Q: The target is D-ribose pyranase: MKKGGILNPAICSLLAELGHMDELLIVDAGYPLPPDGHVIDLTLTPGIPRFLDVLRAVAEELVIESITVASEITEFSPKLYQEILKIVGDVDVDEIPHHEFKEQSLGVKGIIRTAEFTPYANVRLLSGSAF

The starting design is a 94-residue minibinder: SAIYQQLRKIIRKTPNALLRKLLNLQRYIVKEMSKGKEIPESSVNQQKSLTREVRKDPKLAKKFYKYMKEIRKEAKTPQDFKQVNFLEKIARMA

Predicted starting complex, target first:
Amino acid sequence: MKKGGILNPAICSLLAELGHMDELLIVDAGYPLPPDGHVIDLTLTPGIPRFLDVLRAVAEELVIESITVASEITEFSPKLYQEILKIVGDVDVDEIPHHEFKEQSLGVKGIIRTAEFTPYANVRLLSGSAF
Amino acid sequence: SAIYQQLRKIIRKTPNALLRKLLNLQRYIVKEMSKGKEIPESSVNQQKSLTREVRKDPKLAKKFYKYMKEIRKEAKTPQDFKQVNFLEKIARMA
């Protein structure tokens, strides 16, 4: 059995398949899902799993070049935004209006859906180079 | 650098995933050049491959070359010209 880290087989496969400059989306429970998207739905009950727990697990196994968030997060969920920034570290951060975030995120390699109810708990991760 | 910042602005308004991937690679390349790093052949080849894919769609190609012109307009320092010249060289080689 794995000693630790991410146990979910679909997430492990997705992270292993991410190439340089591929994008991964982690979203809250209310985020609109594209009908033909590669969605890994982790929802069990409200708040399980939480967005930050999923992000933390992914960030320990993915080289993150930059992130994008909806600009509305600064007004509506500033504490969550601060925790996102702590987890991802010193990477470039882009803020764009939520409607543009949704439009741009239609072509990502995969989407991890969490049971987070905090508004605008959505991040797009740009995969970097490990070497 | 001015090239990096212009790429960042363009990327923020680029909804197409293929074109955004190409522009993000260009942003990564100029960021690494600003650190004084040599750009590995794998990154050069990735830009060539993505440029060829973008060219298959005339509408995306038109947007890409428009953005390349916008990026060049922002060049002011020797470093800026080194960066934009490098990106344009790879695009021509594709």
């Amino acid at each position: 059995m794995k000693k630790g880290g991410i146990l979910n087989p679909a997430i492990c496969s997705l992270l292993a398949e991410l190439g340089h400059m591929d994008e991964l989306l982690i979203v809250d429970a209310g985020y609109p899902l594209p009908p033909d998207g590669h969605v890994i739905d982790l929802t069990l009950t409200p708040g399980i799993p939480r967005f930050l727990d999923v992000l933390r697990a992914v960030a320990e196994e993915l080289v993150i070049e930059s992130i994008t968030v909806a600009s509305e997060i600064t007004e509506f969920s500033p504490k969550l935004y601060q925790e996102i920034l702590k987890i991802v570290g010193d990477v470039d951060v882009d803020e764009i209006p939520h409607h543009e975030f949704k439009e741009q995120s239609l072509g990502v390699k995969g989407i991890i859906r969490t049971a987070e109810f905090t508004p605008y708990a959505n991040v797009r991760l740009l995969s970097g180079s490990a070497f | 650098s001015a090239i990096y910042q212009q790429l960042r602005k363009i990327i923020r308004k680029t909804p197409n995933a293929l074109l955004r991937k190409l522009l993000n690679l260009q942003r990564y390349i100029v960021k690494e050049m600003s650190k004084g790093k040599e750009i590995p052949e794998s990154s050069v080849n990735q830009q060539k491959s993505l440029t060829r894919e973008v060219r298959k769609d005339p509408k995306l190609a038109k947007k890409f070359y428009k953005y390349m012109k916008e990026i060049r307009k922002e060049a002011k320092t020797p470093q800026d010209f080194k960066q934009v010249n490098f990106l344009e060289k790879i695009a021509r080689m594709a």

Where do they meet?

A: The site spans the target's strand residues M21 to E23, E65, V93 to I96, R124 and L126, helix residues E100, E103 and Q104, and loop residues including H20, D92 and G107. The binder faces it mainly with helices 1 and 2, placing basic side chains against the acidic ones. All structures and binding effects here are computed, not measured.

Q: Is the binder's I11R+K21F variant predicted to strengthen or weaken binding?

A: Predicted to weaken it greatly. In helix 2, K21 lies against target M21 and forms a salt bridge with D22, which phenylalanine cannot do. In helix 1, I11 only grazes target Q104. The variant has no reliable modeled pose, so its contacts are unknown.

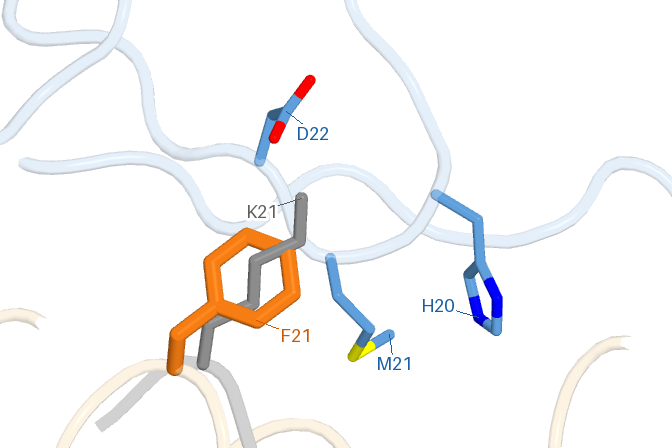
K21F near target H20, M21 and D22, with the old side chain gray, the new one orange and target residues blue. These views use one predicted model apiece and draw its polar contacts as dashes; a bond that most other predictions lack is treated as absent in the text.

Q: Tell me what T14V+S43D does to affinity for the target.

A: Raises it, in the prediction, making this the running best. Loop residue 14 goes from brushing target Q104 to hydrogen bonding with it through the backbone. In helix 3, D43 lightly touches target H20, where serine had no steady contact. Binder R20 also settles against target E23. Either mutation could be responsible.

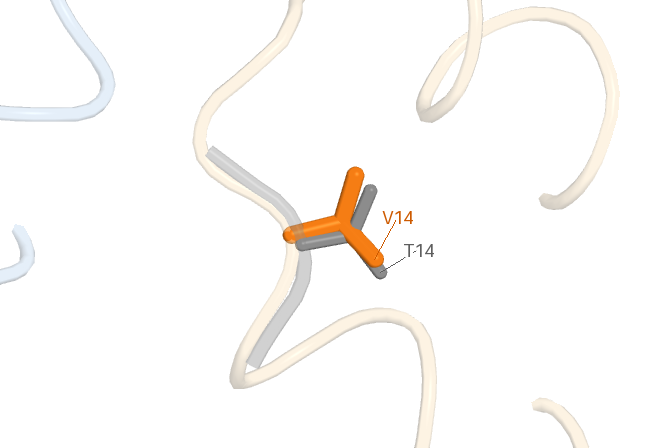
T14V, with no target residue close enough to draw.

Q: Does A17L+K31V strengthen how the binder holds onto the target?

A: No, predicted binding gets much weaker. Leucine rests on target G107 just as alanine does, but valine gives up K31's salt bridges from helix 2 to target E65 and D92. Binder R20 also loses its packing against E23. The missing charge is a plausible cause, though leucine's bulk may contribute.

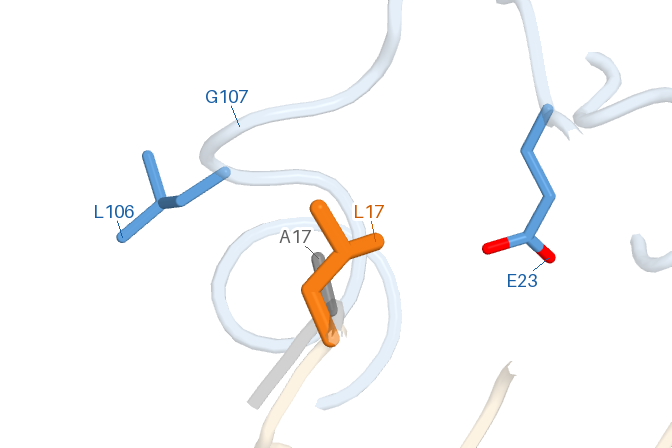
A17L near target E23, L106 and G107.

Q: Is Y28F+K31F predicted to strengthen or weaken binding?

A: Predicted to weaken it. F28 keeps tyrosine's helix 2 contacts with target H20, M21 and E65, but F31 loses both salt bridges. Binder R8 picks up target D92, while the hydrogen bonds from binder V14 to Q104 and from Q46 to the H20 side chain disappear.

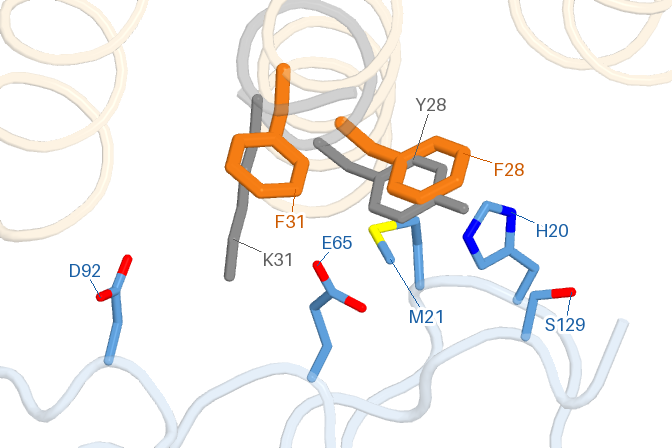
Y28F+K31F near target H20, M21, E65, D92 and S129.

Q: Tell me what K21G+Y28F does to affinity.

A: Lowers it, as modeled. Glycine loses the salt bridge to target D22, hardly reaches M21, and tends to destabilize helices. F28 retains the ring's contacts, although its missing hydroxyl may still matter.

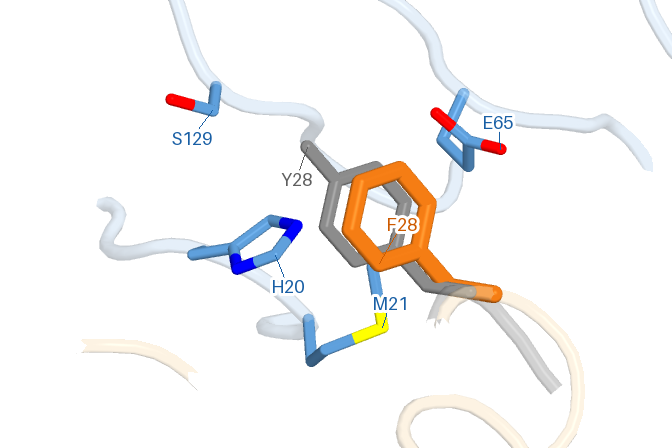
Y28F near target H20, M21, E65 and S129.

Q: Does R12K+S49D+K59E strengthen the binder's hold?

A: Yes, it strengthens predicted binding and becomes the running best. In helix 1, K12 keeps arginine's contact with target I96 and its backbone hydrogen bond to Q104, but lies against D94 without the salt bridge arginine makes in the preceding best. Binder V14 loses its bond to Q104. Positions 49 and 59, in helices 3 and 4, make no steady contact before or after. The contacts don't explain this gain.

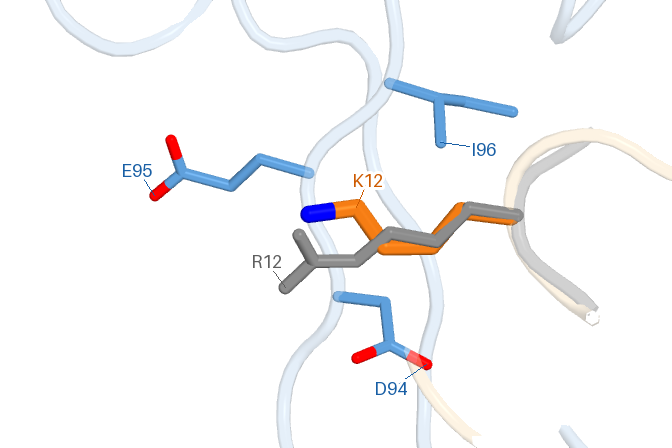
R12K near target D94, E95 and I96.

Q: Is V30A+E32Q predicted to strengthen or weaken binding?

A: Neither; predicted binding stays about the same, and the running best stands. Both positions are in helix 2, but neither engages the target steadily in either form.

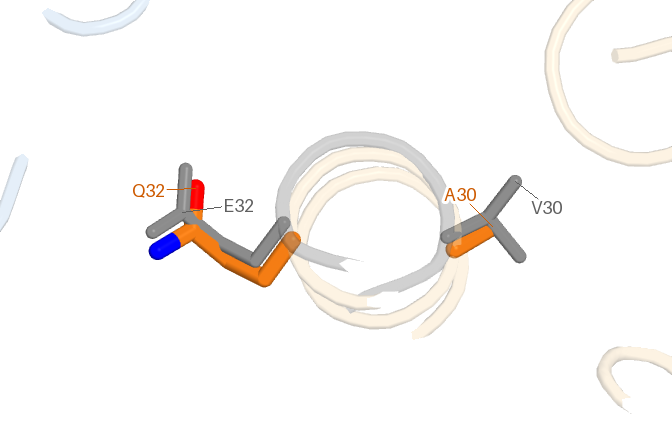
V30A+E32Q, with no target residue close enough to draw.

Q: Tell me what R8P+K31A does to affinity.

A: Lowers it sharply, in the prediction. R8 forms a salt bridge with target D94 and a hydrogen bond to the V93 backbone. Proline only grazes D94 and may distort helix 1. A31 abandons target E65 and D92. Binder R27 gains a bridge to D92, apparently too little to compensate.

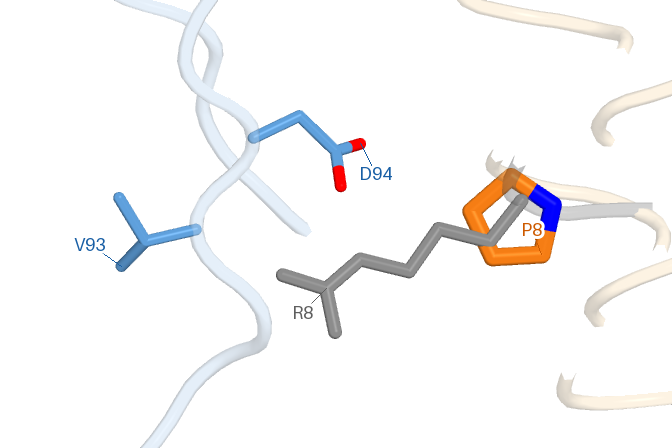
R8P near target V93 and D94.

Q: Does E41Q+M93Q strengthen the binder's hold?

A: No, predicted binding stays roughly where it was, so neither mutation is kept. These positions, in helices 3 and 5, have no steady target contact before or after.

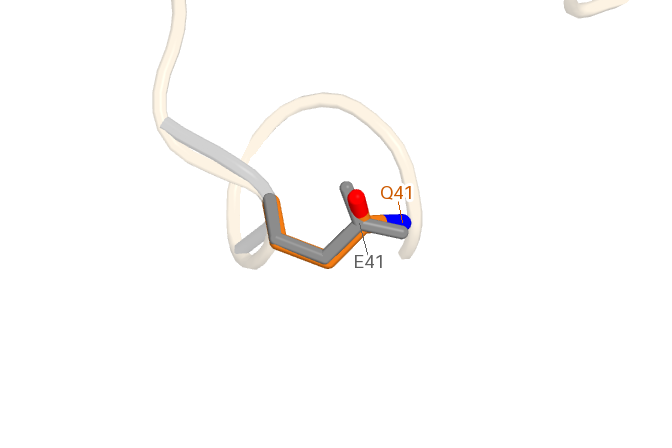
E41Q, with no target residue close enough to draw.

Q: Is V14P+L25I+Y28H predicted to strengthen or weaken binding?

A: Predicted to weaken it greatly. P14 gains a backbone hydrogen bond to target Q104, and I25 lies against target M21 as leucine does. H28 keeps tyrosine's partners and adds a hydrogen bond to target E65, but binder K31 loses its salt bridge there. Histidine may compete for that carboxylate, though no mutation is isolated.

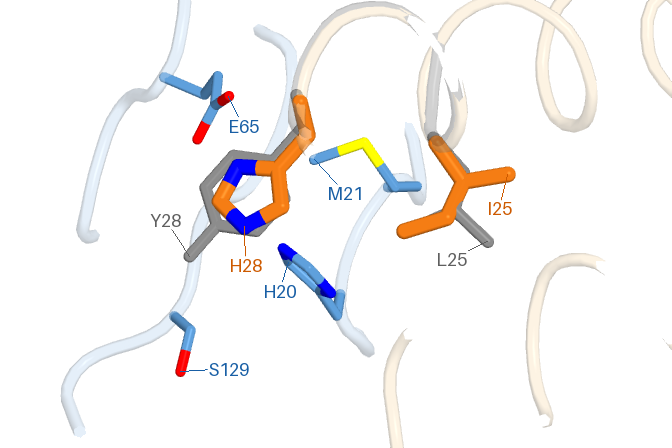
Y28H+L25I near target H20, M21, E65 and S129.

Q: Tell me what R27Y+Y28S does to affinity.

A: Lowers it sharply, as modeled. In helix 2, R27 has a salt bridge to target D94 and a hydrogen bond to S66; tyrosine instead bonds to D92 and leans on L126. S28 touches target M21 and bonds to E65 but no longer covers H20. Binder K31 adds a bond to the E65 backbone. New hydrogen bonds seem a poor substitute for the charge and the ring.

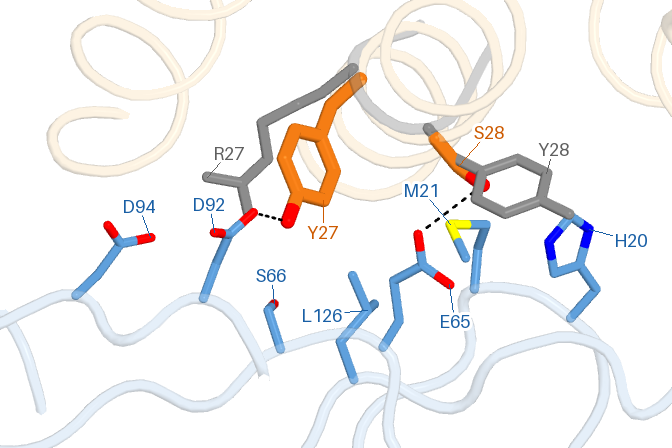
Y28S+R27Y near target H20, M21, E65, S66, D92, D94 and L126.

Q: Does Y4F+R20K+R27K strengthen the binder's hold?

A: No, predicted binding gets weaker. In helix 1, F4 lacks the hydroxyl that bonds to target D92. In helix 2, K20 keeps arginine's salt bridge to target E23 and bond to the Q104 backbone, but shifts its packing from E23 to Q104. K27 scarcely reaches target S66 and D94, suggesting that charge alone is insufficient there. Binder R8 gains a bridge to D92, and V14 a bond to Q104.

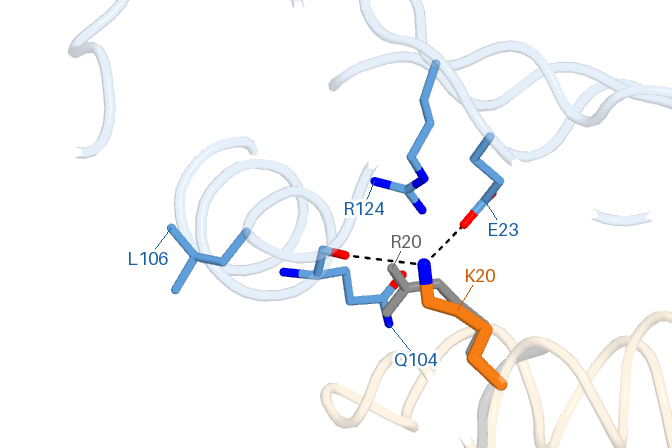
R20K near target E23, Q104, L106 and R124.

Q: Is R20Y+Y28A+D43E predicted to strengthen or weaken binding?

A: Predicted to weaken it greatly. Y20 avoids arginine's like-charge encounter with target R124, but trades the E23 salt bridge for a hydrogen bond and loses the Q104 backbone bond. A28 touches only target M21, while E43 gains a hydrogen bond to H20. Neighboring contacts rearrange too, with binder A17 leaving target G107. The lost ring and salt bridge probably outweigh the gains.

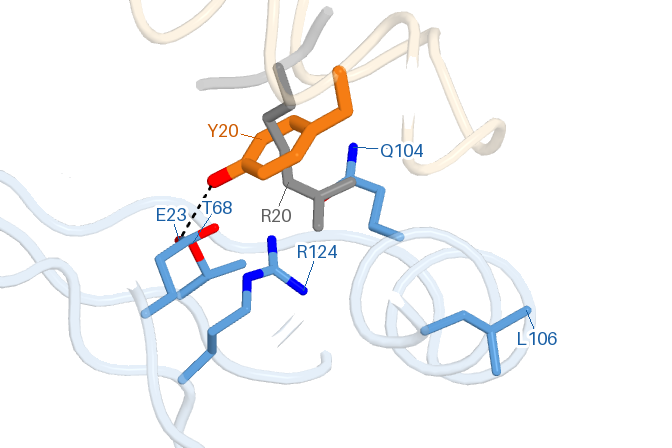
R20Y near target E23, T68, Q104, L106 and R124.

Q: Tell me what K21R+Y28F does to affinity.

A: Lowers it, in the prediction. R21 keeps lysine's contacts with target M21 and D22 and adds a hydrogen bond to the H20 backbone, while F28 packs like tyrosine. The contacts don't account for the decline. Y28F recurs in designs that fall back, hinting that the hydroxyl matters, but it never appears alone.

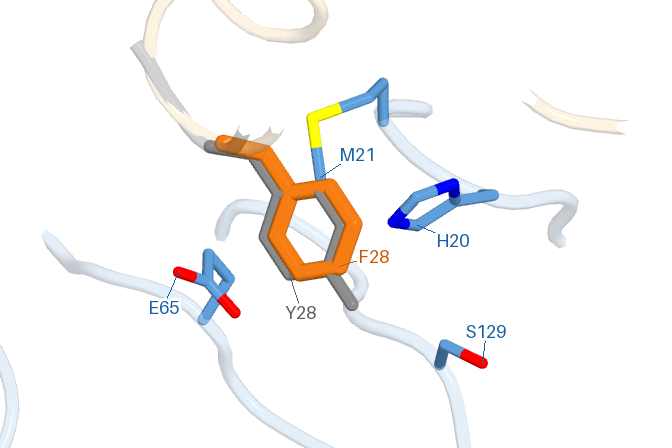
Y28F near target H20, M21, E65 and S129.

Q: Does R8W+R27I strengthen the binder's hold?

A: No, predicted binding gets much weaker. Both arginines' salt bridges to target D94 vanish, as do their hydrogen bonds to V93 and S66. W8 lies against target D92 and D94, and I27 makes no steady contact. Binder K12 picks up a bridge to D94, but hydrophobic side chains appear ill suited to this acidic patch.

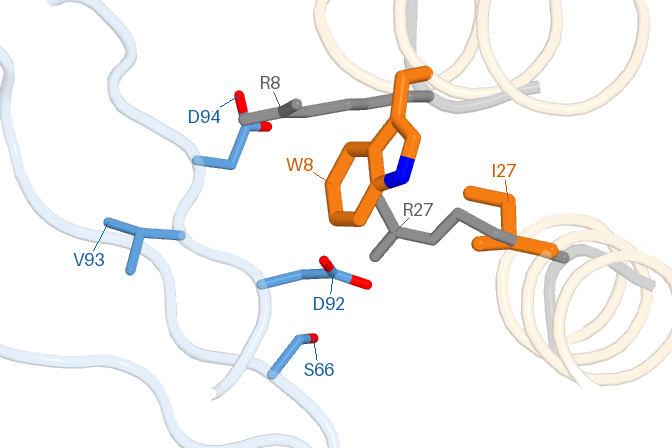
R8W+R27I near target S66, D92, V93 and D94.

Q: Is R20K+N24L predicted to strengthen or weaken binding?

A: Predicted to weaken it greatly. K20 keeps its polar links to target E23 and Q104 but no longer packs against E23. In helix 2, L24 touches target L126 as asparagine does. Binder A17 leaves target G107, while I11 and V14 gain backbone bonds to Q104. Helix 2 may sit differently, but the contacts leave the size of the drop unexplained.

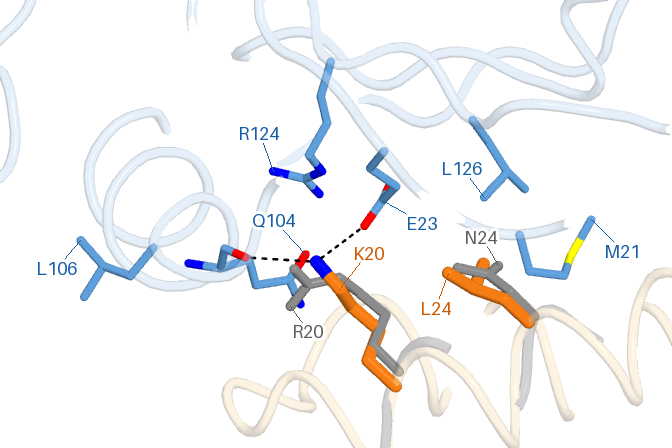
R20K+N24L near target M21, E23, Q104, L106, R124 and L126.

Q: Tell me what Y28L+K31H does to affinity.

A: Lowers it sharply, as modeled. Leucine still covers target H20 and M21 but misses E65. Histidine, shorter than lysine and mostly uncharged, loses the bridges to E65 and D92. Binder R8 takes up D92, yet E65 loses both partners, a likely cost.

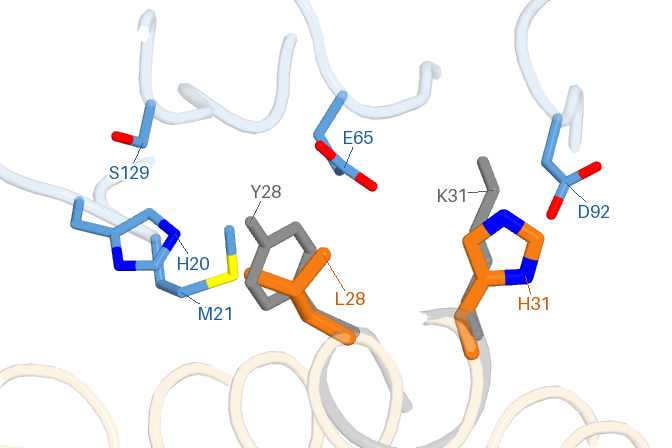
Y28L+K31H near target H20, M21, E65, D92 and S129.

Q: Does R27M+Q46K strengthen the binder's hold?

A: No, predicted binding gets much weaker. Methionine drops arginine's links to target S66 and D94. In helix 3, Q46 hydrogen bonds to both the backbone and side chain of target H20, whereas lysine only brushes it. Either loss could matter.

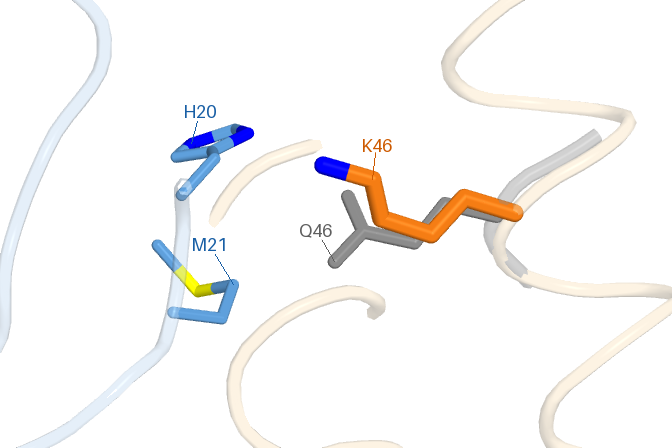
Q46K near target H20 and M21.

Q: Is Y4A+Q6K predicted to strengthen or weaken binding?

A: Predicted to strengthen it, making it the running best. A4 gives up tyrosine's hydrogen bond to target D92, and position 6, also in helix 1, has no steady contact either way. Binder R8 now packs against D92 and forms a salt bridge with it, while R27 switches its bridge from D94 to D92. Removing the ring may make room for the arginines, though Q6K could contribute.

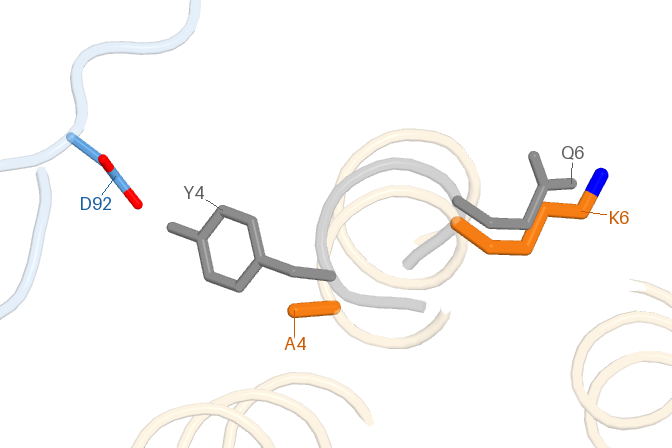
Y4A+Q6K near target D92.

Q: Which design is best overall?

A: That last one, carrying Y4A+Q6K+R12K+T14V+S43D+S49D+K59E. It is predicted to bind far better than the start, with a confidently modeled interface.

Its sequence is: SAIAQKLRKIIKKVPNALLRKLLNLQRYIVKEMSKGKEIPESDVNQQKDLTREVRKDPELAKKFYKYMKEIRKEAKTPQDFKQVNFLEKIARMA

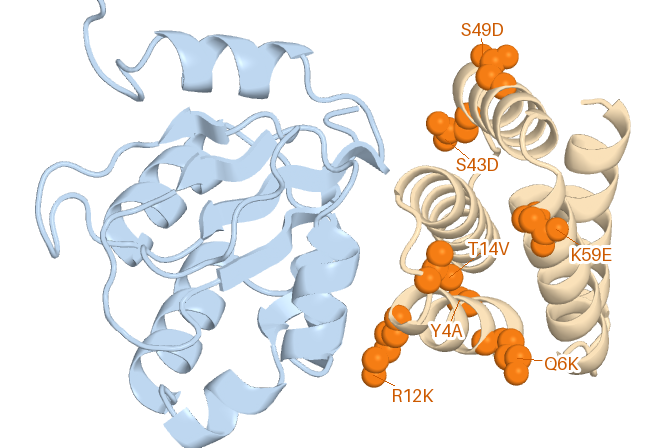
The final complex, target pale blue and binder pale orange, with side chains that differ from the start as orange spheres.

Q: What does this target want from a binder?

A: The predictions favor long, positive side chains facing its acidic residues: binder R8 at D92 and D94, R27 at D92, K31 at E65 and D92, K21 at D22, and R20 at E23. They also favor tyrosine at binder position 28, covering target H20, M21 and E65.

Around that core, binder Q46 hydrogen bonds to target H20, K12 lies along D94 and I96, L25 meets M21, N24 meets L126, and small A17 rests on G107. Position 4 can be small, and positions 30, 32, 41 and 93 tolerate the mutations tried.

The predictions argue against removing those positive charges, shrinking Y28, or assuming lysine and arginine are interchangeable. An added hydrogen bond is no guarantee of a gain. Because every design combines mutations, these preferences are inferred from patterns rather than isolated effects.